The starting design was a 92-residue minibinder that laid its first and third helices against a largely helical target, LYR motif-containing protein 2. All structures and outcomes described here were computed, not measured.

Target: MAASRLPPAALTLKQFMRRQQVLLLYRKILRAIRQVPSDSDRKYLQDWAREEFKRNKSATEEDTIRMMITQGNMQLKELERTLALANS

Starting design: MVTPEELLKLYSSIAKFYREVIQIVVDKGDLTEDQVDSLFKKLKKELKKLAEEGSNGGYSPDFLDLFSKRTLKFFEIQLRILFDARRKRRAA

Folding the sequences together gives this model.
């Protein structure tokens, strides 16, 4: 039986926690991007974040998902620090 | 084959370089446009090394090219944010 014909409705606890991590990270990234003053820079970052989120949704390997989460957190922290310095 | 962890290590080296730039802006004053240009040249050089290491590890050239372009643009945007904010402060 081909498993691809079934919706991926069942999630293990590990898979559920990963999904929540990705969703929370994506929301945080979009919130930070709203503070970017240049319209063109903001649009660029929004498009990039959307593409990365789409790629994460279709990613099947845990190592790939873990990398995307780690890289995203690093980039978010750097952007947040930059925005905080710009406002100080 | 380069593992995801090794690729993140390479990215972390670039991020560390950027953090050093930010610290200079915070601690010691403004950067000149010549200093910004020099730092971007250094960043481009490090990304070139990362692309060579990634290619040796089996990452596709298309992925490495996109990763490099996005990384450079991300740092360019961040420097623009800081530079514009400092110019506004001095103009006030």
């Amino acid at each position: 039986m081909a498993a691809s014909r079934l919706p991926p409705a069942a999630l293990t606890l590990k898979q559920f926690m990963r999904r929540q991590q990705v969703l929370l990270l994506y929301r945080k990234i979009l919130r930070a991007i709203r503070q970017v003053p240049s319209d063109s820079d903001r649009k660029y970052l929004q498009d990039w974040a959307r593409e990365e989120f789409k790629r994460n949704k279709s990613a099947t390997e845990e190592d790939t998902i873990r990398m995307m989460i780690t890289q995203g957190n690093m980039q978010l922290k750097e952007l947040e620090r930059t925005l905080a310095l710009a406002n100080s | 084959m380069v593992t995801p962890e090794e690729l993140l290590k390479l990215y972390s080296s670039i991020a560390k370089f950027y953090r050093e730039v930010i610290q200079i802006v915070v601690d010691k004053g403004d950067l000149t446009e010549d200093q910004v240009d020099s730092l971007f040249k250094k960043l481009k050089k490090e990304l070139k090394k990362l692309a060579e290491e990634g290619s040796n590890g089996g990452y596709s050239p298309d992925f490495l090219d996109l990763f490099s372009k996005r990384t450079l643009k991300f740092f360019e945007i961040q420097l623009r944010i800081l530079f514009d904010a400092r110019r506004k402060r001095r103009a006030a």

The binder's first helix ran along the target from M67 to L85. Its third helix set F74, I77, I81 and L82 against a mostly nonpolar surface including target V36, L45, W48, L79 and L83, while binder R70 and R80 formed salt bridges with target E52 and D41. Each design added swaps to the incumbent, the best binder so far, and they were kept only if it outranked that incumbent.

The first design was L8V+S12Q, both in the first helix. L8 had rested on target M67, T70 and Q71, while S12 grazed target M74. The change seemed to do nothing to predicted binding. The shorter valine touched target T70 and M74, and the glutamine also reached M74, suggesting that this stretch tolerated some repacking.

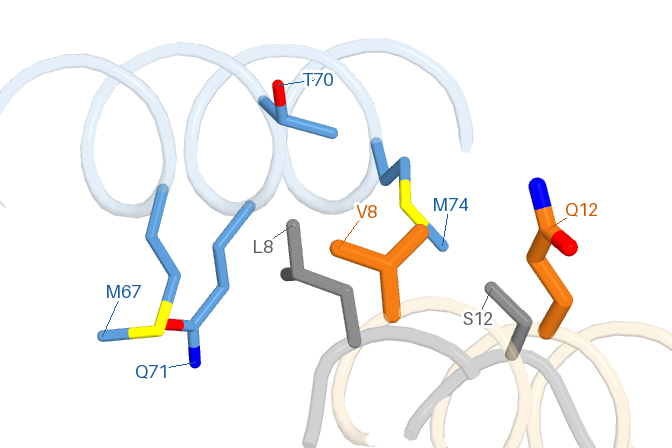
L8V+S12Q beside target M67, T70, Q71 and M74, with old side chains in gray, new ones in orange and target residues in blue. Only one of the repeated predictions is pictured each time, with dashes for its possible hydrogen bonds; the discussion ignores those that don't recur across predictions.

K73F+R89I altered the third helix, where K73 had lain against target Y44 and R89 had hydrogen-bonded to the backbone of target S88. The pair probably impaired binding severely, as the prediction no longer placed the binder with confidence. Both swaps traded a flexible, charged side chain for a greasy one, which may have suited these interface edges poorly.

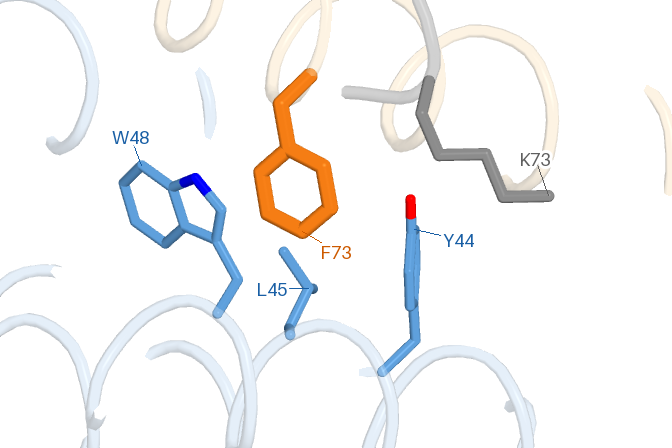
K73F near target Y44, L45 and W48.

In L7S+A85S, the first-helix leucine had lacked a steady partner, and the third-helix alanine had touched target A86. Predicted affinity came out about level. S7 hydrogen-bonded to target Q71, and S85 to the backbone of target A86. A new hydrogen bond must repay the cost of shedding water, and these may only have broken even.

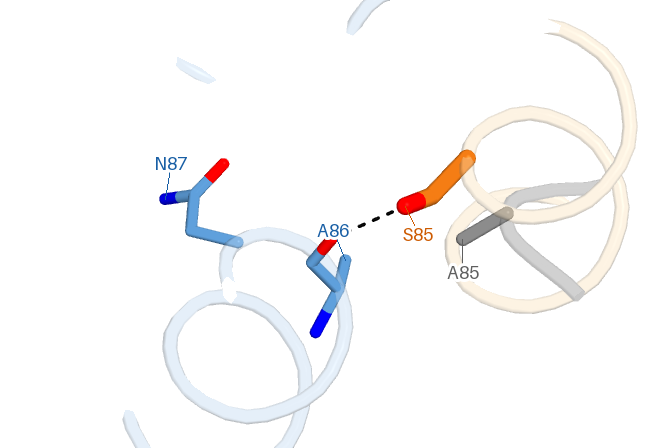
A85S beside target A86 and N87.

Next came Q78I+R89Y. Binder Q78 had packed against target E78, L79 and T82, hydrogen-bonding to the last, while R89 held target S88. The change appeared to hurt modelled binding. Isoleucine still touched target L79 and T82 but could not form the hydrogen bond, and tyrosine found no lasting partner. Either lost polar contact could have mattered.

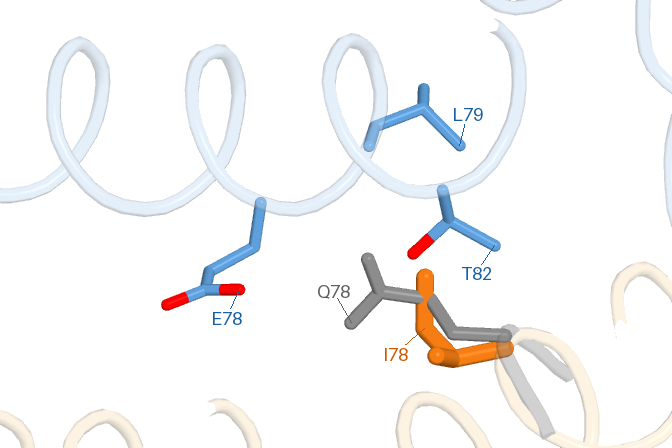
Q78I among target E78, L79 and T82.

F67L+I81Q changed two third-helix residues: F67, which only brushed target Q71, and I81, which nestled among target V36, T82 and L83. Binding was predicted to be much weaker, and no reliable arrangement of the complex emerged. A polar amide in a largely nonpolar hollow was the likelier cause, although F67L could have contributed.

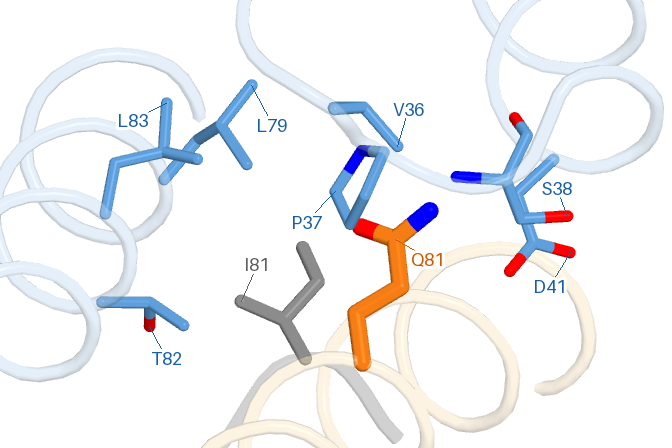
I81Q, laid onto the incumbent's pose, near target V36, T82 and L83.

I77L+R89F replaced the third-helix isoleucine lying on target D41 and L45, along with the arginine at target S88. Expected affinity fell steeply, and the binder's placement became uncertain. Leucine matches isoleucine in size but branches farther from the backbone, so it may have fitted badly. Phenylalanine also removed the side-chain hydrogen bond donors at position 89.

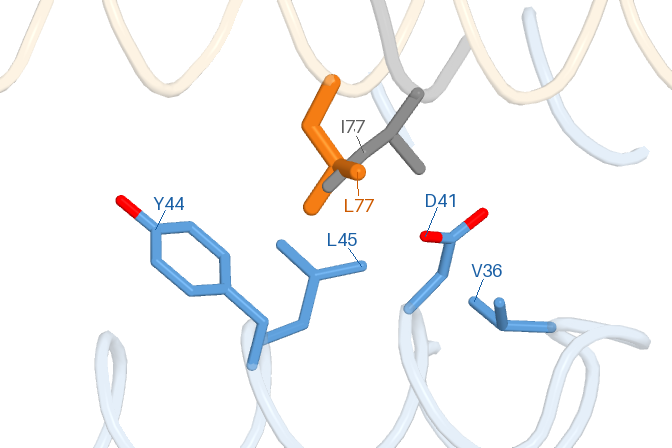
I77L near target V36, D41, Y44 and L45.

L7N+I22F involved two first-helix residues with little to do: L7 had no regular contact, and I22 skimmed target L85. The change seemed to help predicted binding, and this design became the incumbent. N7 packed on target M67 and hydrogen-bonded to its backbone, while F22 lay against target R81, whose long side chain can support an aromatic ring. Binder Y11 and Y18 gained contact with target Q71 and E78, respectively, as L8 drew back. The gain may have come from either swap or from this resettling of the helix.

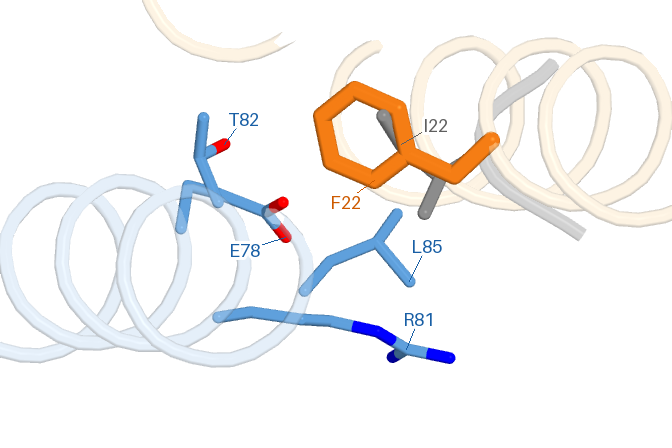
I22F beside target E78, R81, T82 and L85.

I77K+I81K placed lysines where I77 had covered target D41, Y44 and L45, and I81 had met target V36, T82 and L83. The pair probably weakened binding greatly, with no dependable complex predicted. Despite the nearby acidic D41, burying two charges on this surface was presumably too costly.

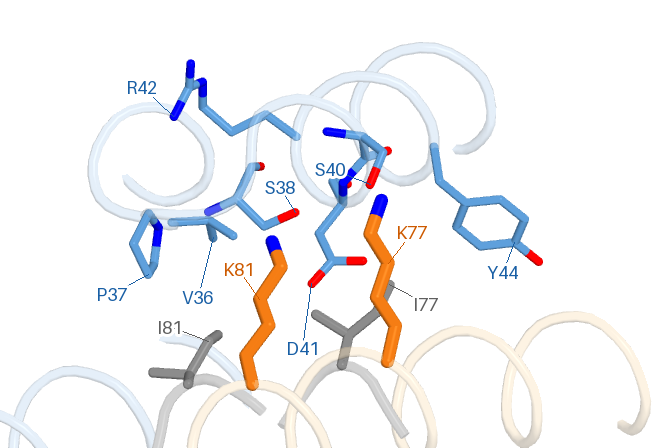
I77K+I81K, laid onto the incumbent's pose, near target V36, P37, D41 and Y44.

In Y11G+A85L, the tyrosine had packed on target Q71 and M74 and hydrogen-bonded to Q71, while the alanine sat against target A86. Predicted affinity dropped sharply. Glycine left only a faint touch on M74. Leucine reached target P37 as well as A86, but binder I81 lost target L83. Removing the ring, loosening the helix with glycine and crowding the far end were all plausible costs.

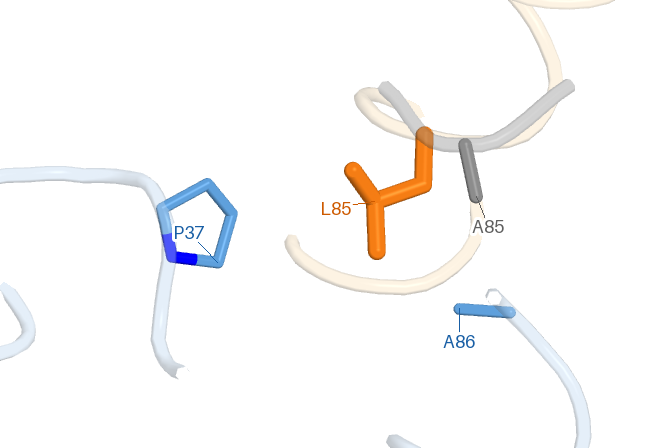
A85L beside target P37 and A86.

R70E+K73M acted on the third helix, where R70 had lain on target W48 and formed salt bridges with target E51 and E52, and K73 had leaned on target Y44. The change seemed to harm modelled binding. Methionine preserved the Y44 contact, but glutamate put a negative charge next to target E52. Turning attraction into repulsion was the more likely reason.

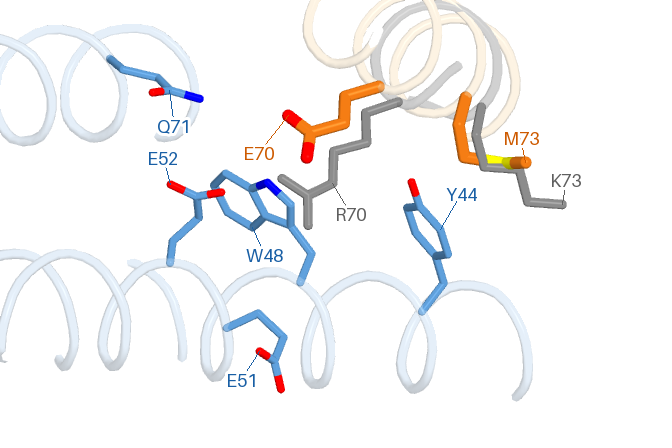
R70E+K73M near target Y44, W48, E51 and E52.

N7M+R70Y replaced the asparagine bonded to target M67 and the arginine serving target W48, E51 and E52. Binding was expected to suffer heavily. The binder shifted, M7 had no stable contact, and Y70 packed on target Y44, W48 and Q75 while binder F74 lost W48. The added aromatic packing apparently could not make up for the missing polar contacts.

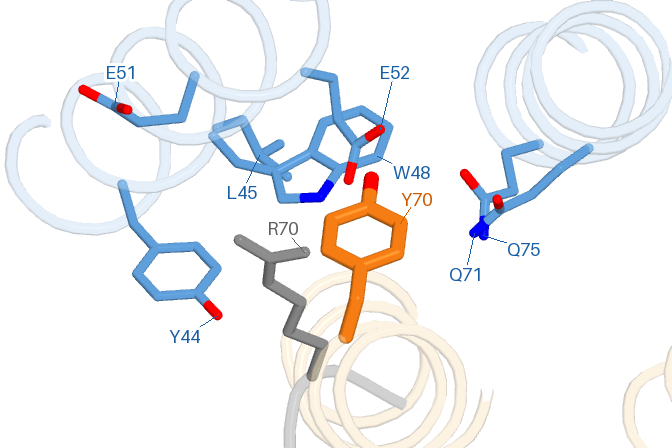
R70Y among target Y44, W48, E51, E52 and Q75.

R80K+I81V changed neighbors in the third helix. R80 had packed and paired with target D41, and I81 had touched target V36, T82 and L83. Computed affinity was essentially flat. Lysine kept the salt bridge, and valine kept V36 and T82 while giving up L83. Preserving the charge at one position and the branched, nonpolar character at the other seemed sufficient.

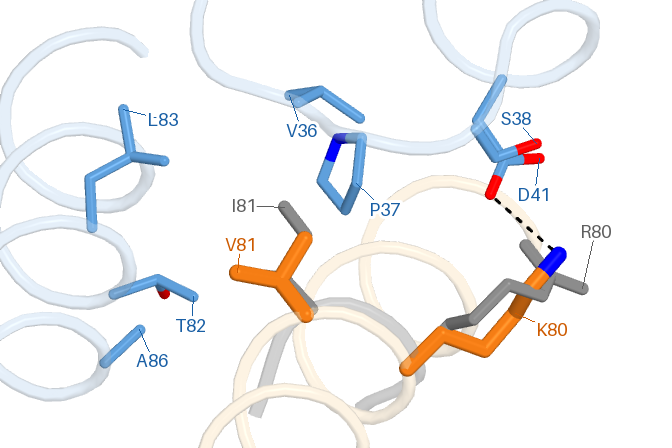
R80K+I81V near target V36, D41, T82 and L83.

In V26I+I77A, the first-helix valine had been just within reach of target L85, and I77 had spanned target D41, Y44 and L45. The change appeared to hurt predicted binding. I26 settled on L85, but alanine no longer reached D41, and binder R70 and R80 lost their packing on target W48 and D41, respectively. The smaller side chain may have left the third helix less well seated.

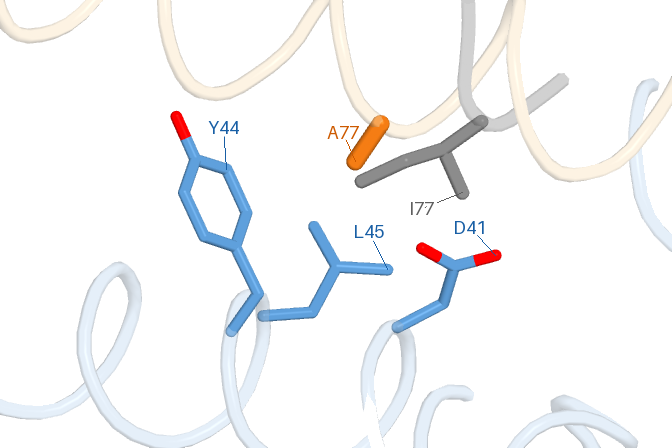
I77A beside target D41, Y44 and L45.

R19Q+R89K exchanged two arginines. R19, in the first helix, had formed a salt bridge with target E78 but also sat near the positive target R81. R89 had hydrogen-bonded to the backbone of target A86 and S88. The pair probably improved binding in the prediction, and it was carried forward as the new incumbent. Q19 made no persistent contact, K89 kept the bond to S88, and binder F22 gained packing on target E78 and T82. Relieving the repulsion and letting the ring settle may have outweighed the lost salt bridge, though neither swap was tested alone.

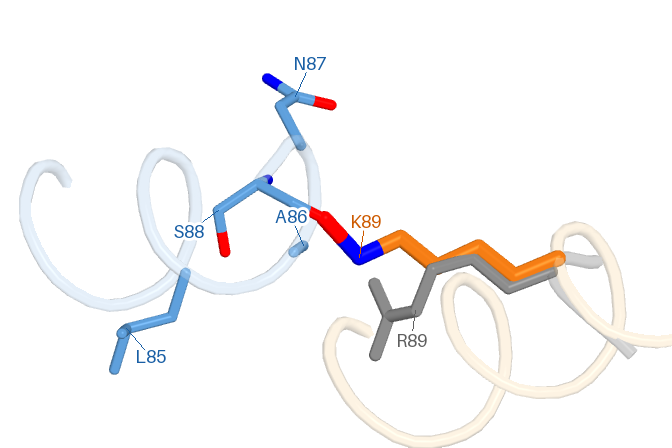
R89K near target L85, A86, N87 and S88.

Y11F+Q78L concerned two binder residues that made hydrogen bonds, Y11 to target Q71 and Q78 to target T82. Predicted affinity went far down. F11 packed on target T70 and Q71, and L78 on target E78, L79 and T82, but both bonds were gone. Together with the earlier swaps at these positions, this suggested that nonpolar packing was no substitute for their polar groups.

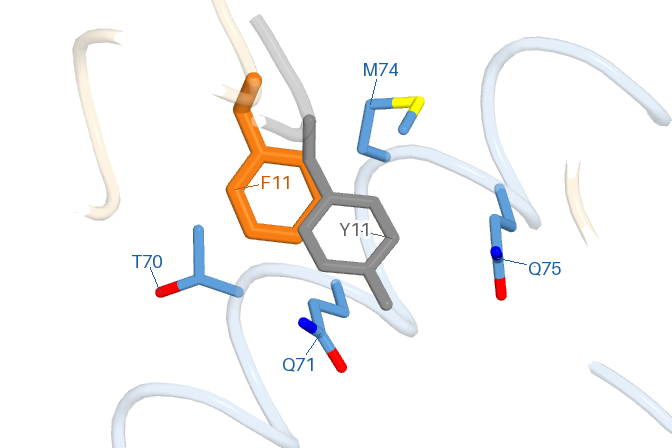
Y11F beside target T70, Q71, M74 and Q75.

L31I+I77M combined a swap at a loop residue lacking steady target contact with one at I77, on target D41, Y44 and L45. The change seemed very damaging to modelled binding. I31 remained uninvolved and methionine touched the same residues as before, so the local contacts did not explain the loss. Farther away, binder N7 lost target M67 and Y11 lost its hydrogen bond to target Q71.

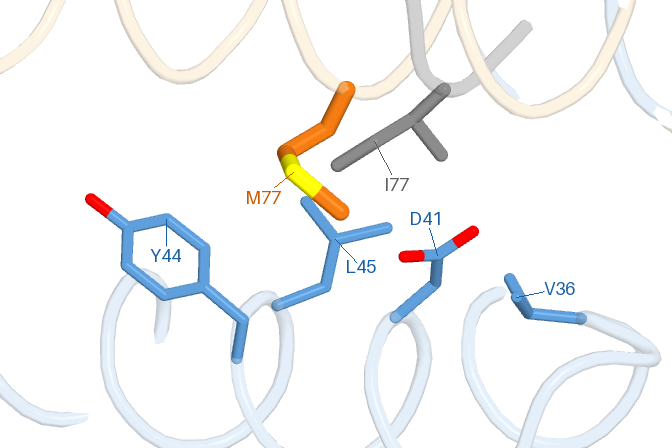
I77M near target V36, D41, Y44 and L45.

D34K+I77M reversed a second-helix charge that had no regular target partner and again replaced the isoleucine over target D41, Y44 and L45. Binding was predicted to be greatly impaired. K34 stayed off the target, while M77 kept Y44 and L45 but not D41. Binder F74 lost target L45, and binder D84 came close to the like-charged target D41, hinting at a poorer fit of the third helix.

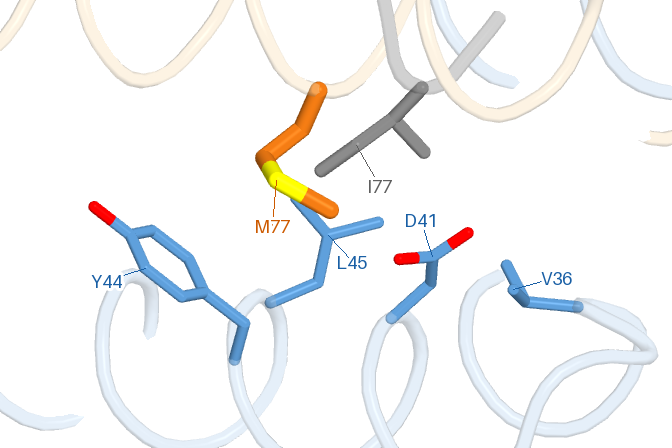
I77M beside target V36, D41, Y44 and L45.

P4V+S12R lay in the first helix, where P4 had rested on target D63 and M67 and S12 had scarcely met target M74. Expected affinity went down. Valine kept the proline's partners and arginine still only grazed M74, so the contacts offered no clear reason. Proline often suits a helix's first turn, and losing it might have mattered.

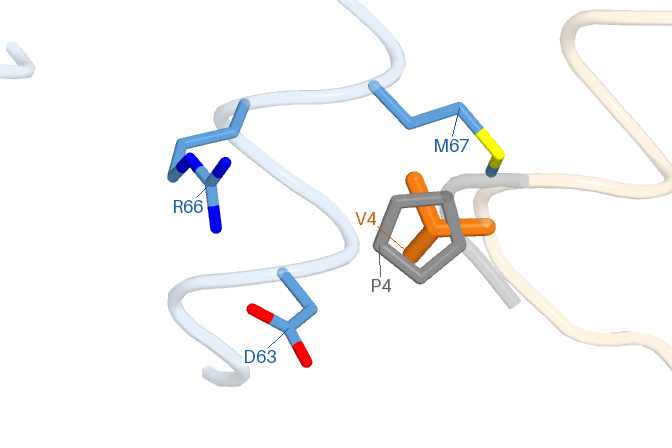
P4V near target D63, R66 and M67.

In L8M+I77M, L8 had lightly touched target T70, and I77 had again covered target D41, Y44 and L45. The change seemed to hurt predicted binding badly. M8 reached target Q71 and M74, and M77 retained the isoleucine's partners, but binder Y11 lost its bond to target Q71 and F22 lost target E78. I77M had now accompanied large losses with three different companions, making it the likely cause. Flexible methionine may have touched the same surface without holding the helix as firmly.

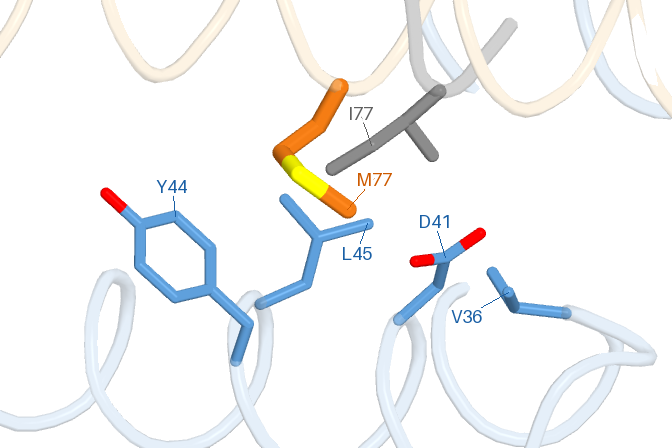
I77M among target V36, D41, Y44 and L45.

The best design overall carried L7N+R19Q+I22F+R89K. It was predicted to bind far better than the start, with a confidently modelled interface.

Final design: MVTPEENLKLYSSIAKFYQEVFQIVVDKGDLTEDQVDSLFKKLKKELKKLAEEGSNGGYSPDFLDLFSKRTLKFFEIQLRILFDARRKKRAA

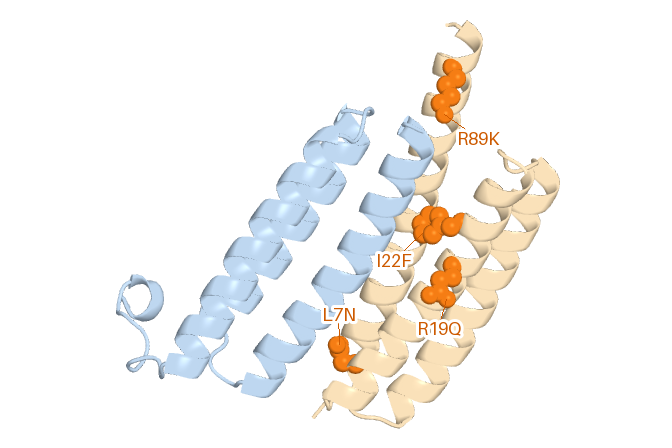
The final complex, with the target in pale blue, the binder in pale orange and the side chains that differ from the start as orange spheres.

Because swaps came in pairs, the lessons for single positions remain inferences. The predictions favored a third helix with branched, nonpolar side chains: isoleucine at 77 over target D41, Y44 and L45, and isoleucine or valine at 81 near target V36 and T82. Binder F74 and L82 completed that surface but were never varied. Around it, the favored designs kept R70 facing target E51 and E52, K73 on target Y44, Q78 bonded to target T82, a positive residue at 80 for target D41, a small one at 85, and lysine or arginine at 89 for the target's terminal backbone.

Along the first helix, the predictions favored P4 and N7 near target M67, Y11 bonded to target Q71, neutral glutamine at 19, and F22 spread over target E78, R81, T82 and L85. They argued against replacing I77 even with a similar residue, placing polar groups at 81, making 70 acidic, or trading the polar side chains at 11, 70, 78 and 89 for more hydrophobic ones.